The surface that this nanobody covers on a cyanobacterial acyl carrier protein is mainly one helix, where a run of leucines lies among acidic side chains and a threonine, with the target's N-terminal loop alongside. Every structure described here, and every gain or loss in binding, is a computational estimate rather than a measurement.

Target sequence: MTQIQTTSSFTTESIQAWFIAQIAEQTSIDPEDIDVNDRFDNFGLNSARAMLIASRAEKMLGFQLSPSWLWHYPTIAGLSQRLAEEAQQLEADLLQTLDHRNPSPSPQRNRNQINS

Starting nanobody: QVQLQESGGGLVQAGGSLRLSCAASGRTFSIGGMGWFRQAPGKEREFVAAIILASGRTYDADSVKGRFAISRDNAKNTVYLQMNSLKPEDTAVYYCAAALVIPLRSGRETELYWGQGTQVTVSS

Here is the predicted structure of the unmutated complex.
Amino acid sequence: MTQIQTTSSFTTESIQAWFIAQIAEQTSIDPEDIDVNDRFDNFGLNSARAMLIASRAEKMLGFQLSPSWLWHYPTIAGLSQRLAEEAQQLEADLLQTLDHRNPSPSPQRNRNQINS
Amino acid sequence: QVQLQESGGGLVQAGGSLRLSCAASGRTFSIGGMGWFRQAPGKEREFVAAIILASGRTYDADSVKGRFAISRDNAKNTVYLQMNSLKPEDTAVYYCAAALVIPLRSGRETELYWGQGTQVTVSS
């Protein structure tokens, strides 16, 4: 059983709040005026600022964001829900990998080679 | 692709403390979690502690709970294992491990990479 030492679990709500803060920073829109049900393309972000927010999200969450997710989840609310699900699944996978007592399934030397 | 370097092992009296360090280098952007395992002579390698880097959430094996604590310094890609109230049964080679997230065409894979180990010997 995991020992929970942090409040930084990624939930739909925490990811929504994070996107609101990022969009407010990049657009100067008052955070209270950012509607999570609006489409991302309604906030006036240019492509460079959108890519910056996406890069920051990847660093925060620990996984790459598929470009197709914006196609399928074009609002803060929808994307945040999808990302929360993915973040929780990734953390579960990492925990299983780190907690697993059976080292036999570990991949071979290709994972340890410098040029791989 | 990722290299892990442990340090801080050595000889210590029972009841004493040690702090192990594990510095990651190389393609560290793929590391999703790090942890410590140990292997005593004639025994299987066993889990000691882990940290998930994105959330900061930590785990401890029951055998070390309350005595060992894992922590991190993300600025250096380094994790630490603080070991207090050491017992002779803690004697082992301690290995750092990193769990990498490997993107695949249809999903992802998580895999462990291992350091070379550092010896901890607790004398009675």

Residues are numbered sequentially along each chain, not by an antibody scheme. At the start, the binder's Phe37, Ile52, Tyr59, Ala99 and Val101 cover target Leu90, Leu94, Leu95 and Leu98. Binder Arg57 forms a salt bridge with target Glu91, and binder Arg108 with target Glu86 and Asp93. Each variant is made from, and compared with, the best design so far, called the template.

The first variant combines Arg57Phe in CDR2 with Arg108Lys and Glu111Tyr in CDR3, and is predicted to be strongly unfavorable for binding. No reliable pose emerges, so the new contacts are unknown. Phenylalanine cannot keep the salt bridge to target Glu91, and lysine may span target Glu86 and Asp93 less well than arginine.

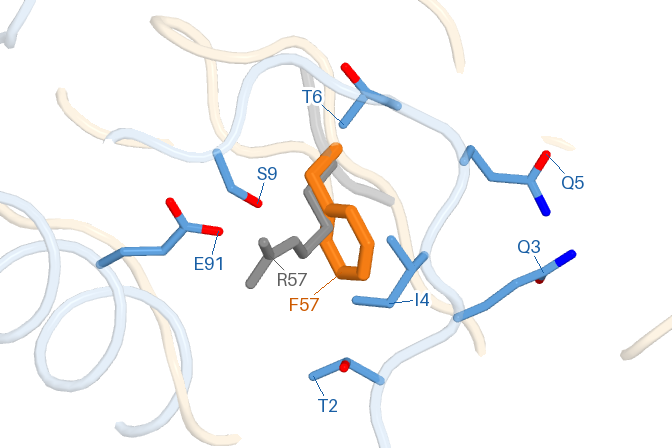
Arg57Phe laid onto the template's pose near target Thr6 and Glu91, with the old side chain gray, the new one orange and target residues blue. The close-ups each come from a single predicted structure, whose polar contacts are dashed; the text goes by what most predictions agree on, which may be fewer bonds.

The predicted effect of Gly32Tyr in CDR1 with Gly56Leu in CDR2 is severely detrimental. Binder Gly32 only grazes target Leu94, and Gly56 has no lasting contact. The variant cannot be placed with confidence; perhaps these loops need the small size or backbone freedom of glycine.

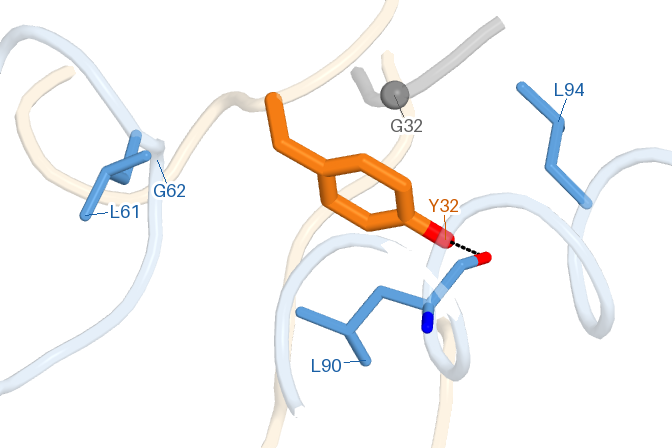
Gly32Tyr beside target Leu61, Gly62, Leu90 and Leu94.

Following Ser55Asp and Tyr59Leu in CDR2 and Val101Pro in CDR3, the modelled complex is far less stable, and its geometry is uncertain. The mutations alter side chains resting on target Leu95 and Leu90 and put a carboxylate near target Glu91, any of which could be costly.

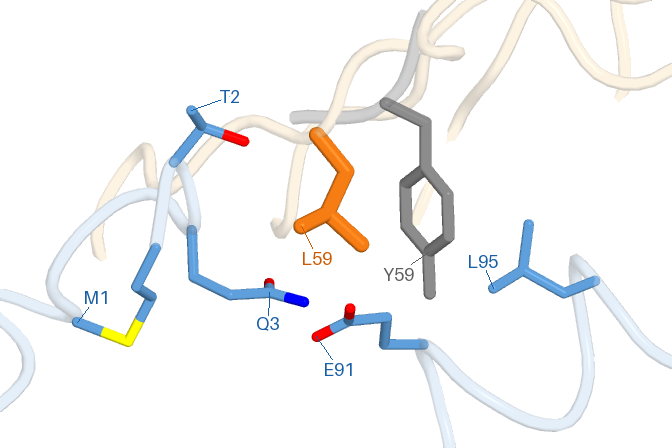
Tyr59Leu near target Glu91 and Leu95.

With Ile52Tyr in CDR2 and Leu112His and Tyr113His in CDR3, predicted binding moves sharply downward. In the template, Ile52 fits against target Glu91, Leu94 and Leu95, and Leu112 against target Thr97. An aromatic ring may be too bulky for the first site, though there is no dependable pose to show it.

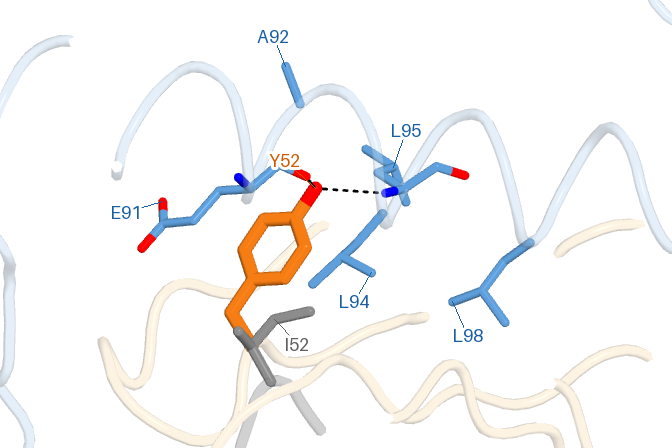
Ile52Tyr facing target Glu91, Leu94 and Leu95.

Tyr59Val, paired with Ala97Pro at the base of CDR3, is computed to be favorable for binding. Valine keeps the contact that tyrosine makes with target Leu95, while proline reaches target Leu98 from a position with no steady contact before. The added nonpolar packing is a plausible cause, although the mutations are not tested apart. This variant becomes the template.

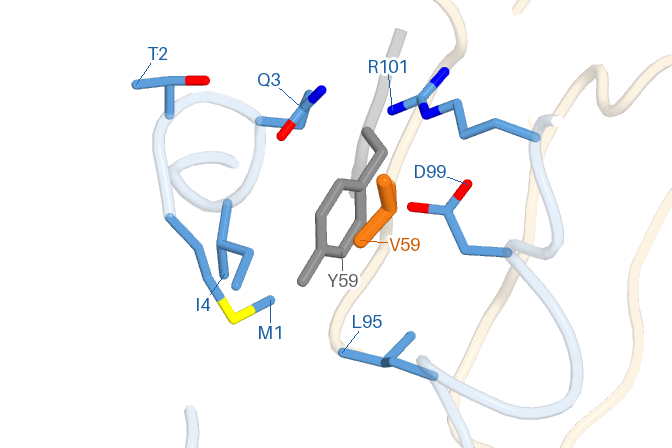
Tyr59Val near target Ile4 and Leu95.

The effect of Ile52Met, Arg57Asp and Val59Tyr, all in CDR2, is predicted to be favorable. Methionine retains isoleucine's contacts. Aspartate gives up the salt bridge and sits close to the like charge of target Glu91, but lies against target Ser8 and Ser9, hydrogen bonding to the latter's side chain and backbone. The restored tyrosine meets target Ile4, Thr6 and Leu95 and hydrogen bonds to Glu91.

The pose shifts, moving binder Phe47 from target Leu98 to Ile4 and Leu95. A closer hold on the N-terminal loop apparently outweighs the charge repulsion, and all three mutations are carried forward.

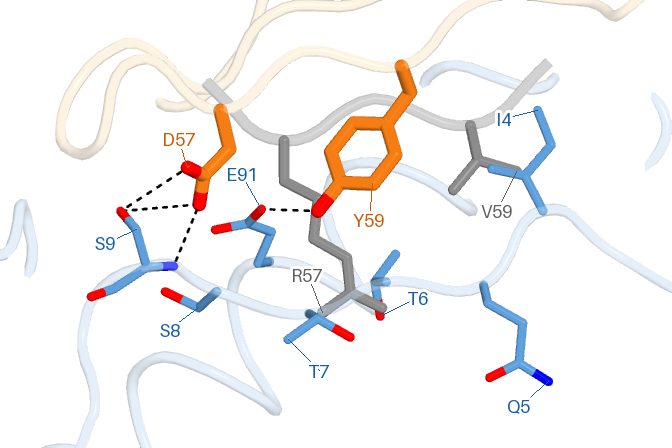
Arg57Asp and Val59Tyr beside target Glu91 and the loop from Ile4 to Ser9.

After Pro97Ile, Ala99Trp and Thr110Arg in CDR3, the complex is expected to be much less stable. The original residues cover target Thr97 and Leu98, with binder Thr110 hydrogen bonding to Thr97. No convincing pose is found, possibly because the larger replacements crowd the helix.

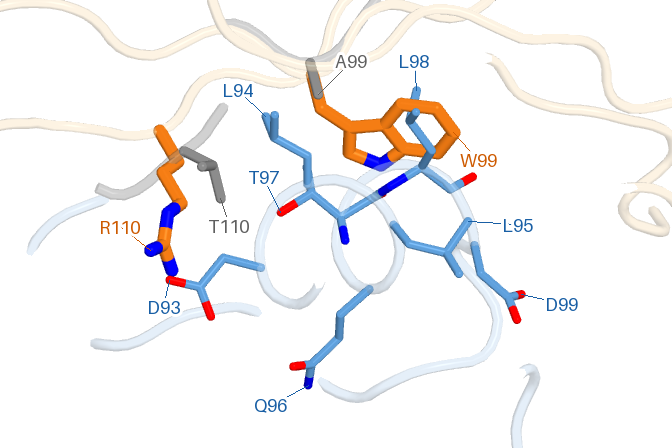
Thr110Arg and Ala99Trp laid onto the template's pose near target Thr97 and Leu98.

For Gly33Ala in CDR1 with Ala99Trp and Leu112Arg in CDR3, the direction of predicted binding is steeply downward. Binder Ala99 and Leu112 both rest on target Thr97 and Leu98, and the variant's placement is unresolved. Tryptophan, shared with the previous variant, is a likely but unproven cause.

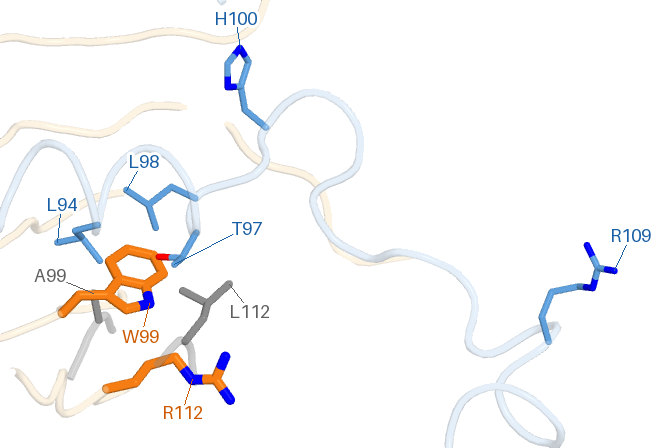
Ala99Trp and Leu112Arg near target Thr97, Leu98 and His100.

Gly33Ala combined with Leu112Ser is predicted to favor binding. Alanine's methyl group settles on target Leu94, which glycine only brushes, and serine keeps contact with target Thr97 while releasing Leu98. Binder Tyr59 gains a hydrogen bond to the backbone of target Thr7, although some packing is lost elsewhere. Better cover of Leu94 may contribute, and both mutations enter the template.

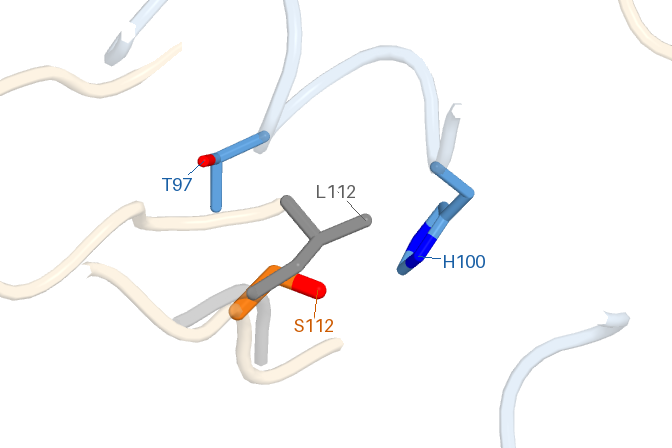
Leu112Ser near target Thr97 and His100, with the old binder laid onto the new pose.

The computed effect of Gly32Glu in CDR1 with Ser55Pro in CDR2 is strongly detrimental. Glutamate gains contact with target Leu94, and proline lies against target Ser9 and Phe10, but serine's hydrogen bond to target Glu91 disappears. Binder Phe47 also leaves target Leu95. These losses, or a charge placed against a leucine, may outweigh the new packing.

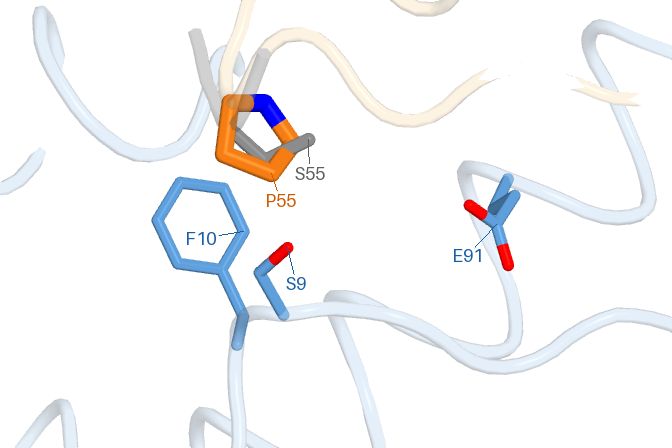
Ser55Pro beside target Ser9, Phe10 and Glu91.

Following Gly32Arg, Tyr59Val and Thr110Asn, one in each CDR, the modelled complex is less stable. Arginine touches target Leu94 and hydrogen bonds to the Gly62 backbone, and asparagine preserves the bond to target Thr97. Valine still packs in the shifted pose but cannot make tyrosine's hydrogen bonds to target Thr7 and Glu91. The starting design lacks those bonds, which may be why it tolerates the same mutation.

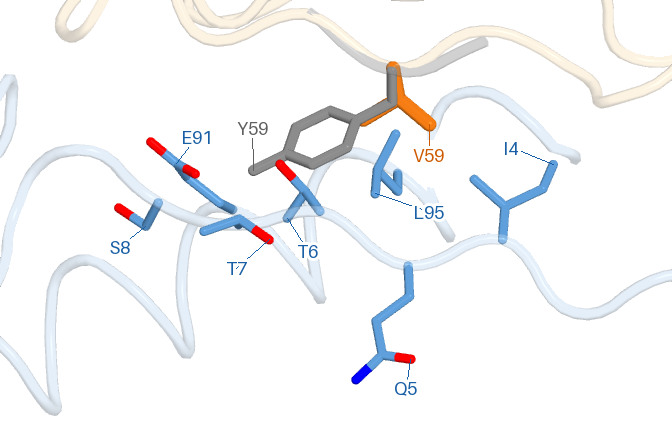
Tyr59Val among target Ile4, Thr6, Thr7, Glu91 and Leu95.

With Met52Arg and Ser55Glu in CDR2 and Tyr113Asn in CDR3, predicted binding falls steeply. The complex has no trustworthy pose. Arginine would bring a charge to methionine's seat on target Leu94 and Leu95, and glutamate would replace a hydrogen-bond donor to target Glu91 with a like charge. Either could be costly, whereas binder Tyr113 has only a glancing contact with target Arg109 to lose.

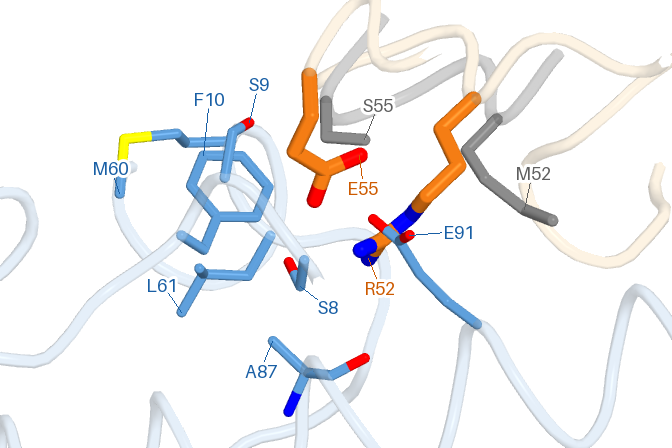
Met52Arg and Ser55Glu laid onto the template's pose near target Phe10 and Glu91.

Gly32Arg together with Tyr59Arg is computed to be unfavorable for binding. Binder Arg32 again reaches target Gly62, while binder Arg59 hydrogen bonds to target Thr6 and forms a salt bridge with Glu91. However, the pose shifts, the bond to target Thr7 goes, and binder Ser55 loses its bond to Glu91. The new ion pair seems not to repay the disturbance around it.

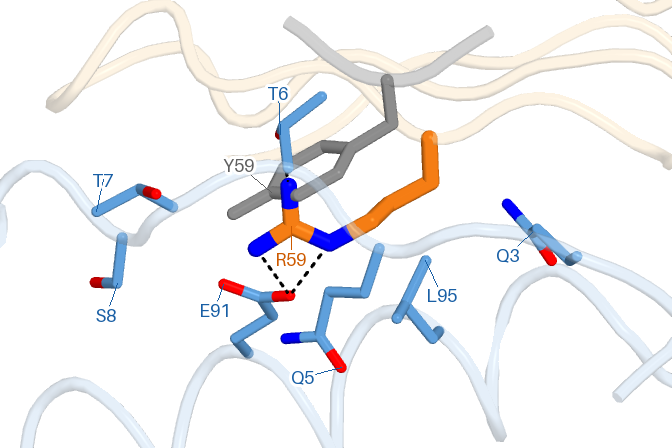
Tyr59Arg near target Thr6, Thr7, Glu91 and Leu95.

The effect of Met52Ile and Asp57Asn in CDR2 with Ser112Leu in CDR3 is expected to be detrimental. Isoleucine keeps methionine's partners, and leucine regains target Leu98. In a shifted pose, asparagine hydrogen bonds to target Glu91 but lacks aspartate's bonds to Ser9, suggesting that relief of the repulsion does not make up for that anchor.

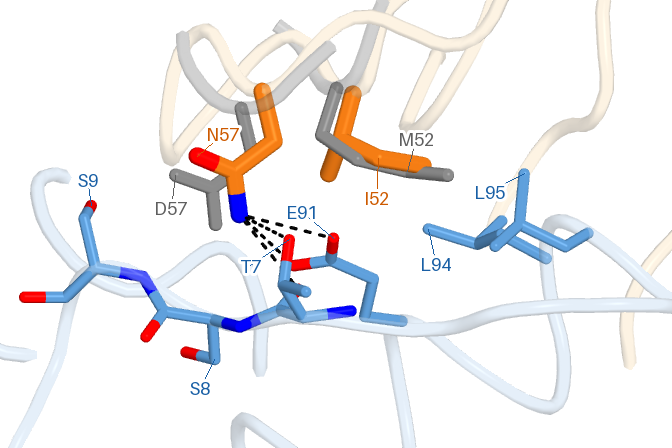
Asp57Asn and Met52Ile near target Ser9, Glu91, Leu94 and Leu95.

After Ala33Gly and Asp57Ser, the complex is predicted to be less stable. Glycine barely reaches target Leu94, serine only skims the loop that aspartate holds, and as the pose shifts binder Tyr59 loses its bond to target Thr7. Either mutation could be responsible.

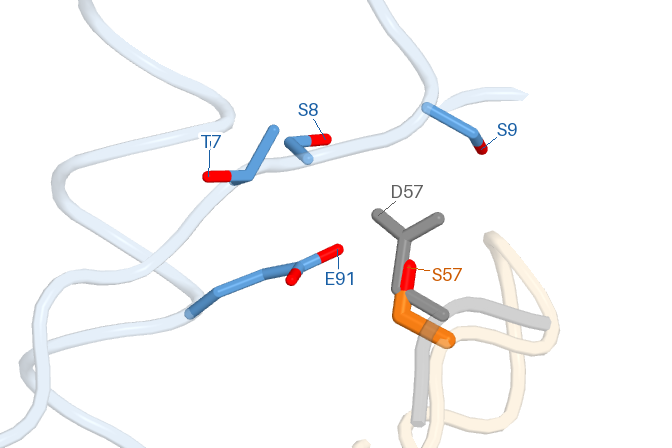
Asp57Ser beside target Thr7, Ser8, Ser9 and Glu91.

Met52His and Asp57Thr send computed binding sharply downward. Histidine keeps contact with target Glu91 but not with Leu94 or Leu95, and threonine makes no bond to target Ser9. Binder Ser55 also loses its bond to Glu91, so both nonpolar and polar recognition appear to suffer.

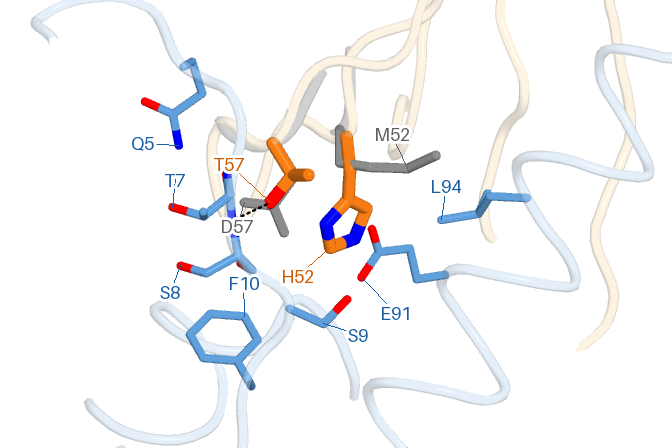
Asp57Thr and Met52His near target Ser9, Glu91 and Leu94, with the old binder laid onto the new pose.

The best design is therefore the template carrying Gly33Ala, Ile52Met, Arg57Asp, Ala97Pro and Leu112Ser, with Tyr59 restored. It is predicted to bind far better than the starting nanobody, and its interface is modelled with confidence.

Final nanobody: QVQLQESGGGLVQAGGSLRLSCAASGRTFSIGAMGWFRQAPGKEREFVAAIMLASGDTYDADSVKGRFAISRDNAKNTVYLQMNSLKPEDTAVYYCPAALVIPLRSGRETESYWGQGTQVTVSS

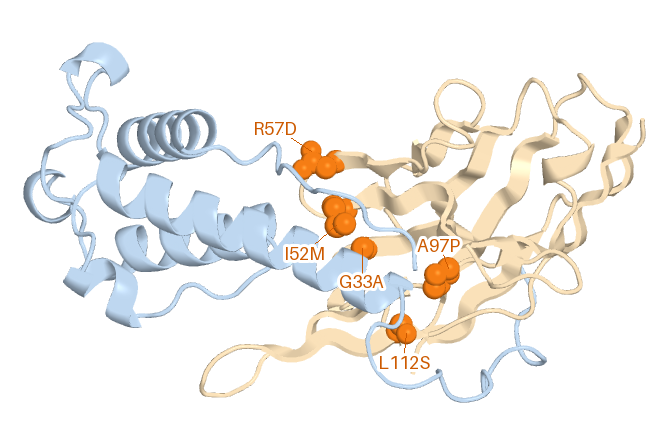
The final complex, with the target pale blue, the binder pale orange and the side chains that differ from the start as orange spheres.

The predictions favor a binder that covers the target's helical leucines with nonpolar groups while hydrogen bonding to its N-terminal loop. On the binder, small side chains at Ala33, Pro97 and Ala99, an aliphatic one at Met52, and the framework rings of Phe37 and Phe47 cover target Leu94, Leu95 and Leu98. Binder Asp57 holds target Ser9, the hydroxyl-bearing Ser55 and Tyr59 engage target Glu91, and Tyr59 also bonds to the target's Thr7 backbone. In CDR3, Arg108 pairs with target Glu86 and Asp93, while the small polar Thr110 and Ser112 meet target Thr97.

Because mutations come in groups, the cautions are inferences. The predictions disfavor variants that replace binder Gly32 or Ser55, put a ring or a charge at position 52, or put tryptophan at position 99. Once the target's loop is engaged, they favor keeping the hydrogen bonds of binder Asp57 and Tyr59, even over a better charge match to target Glu91.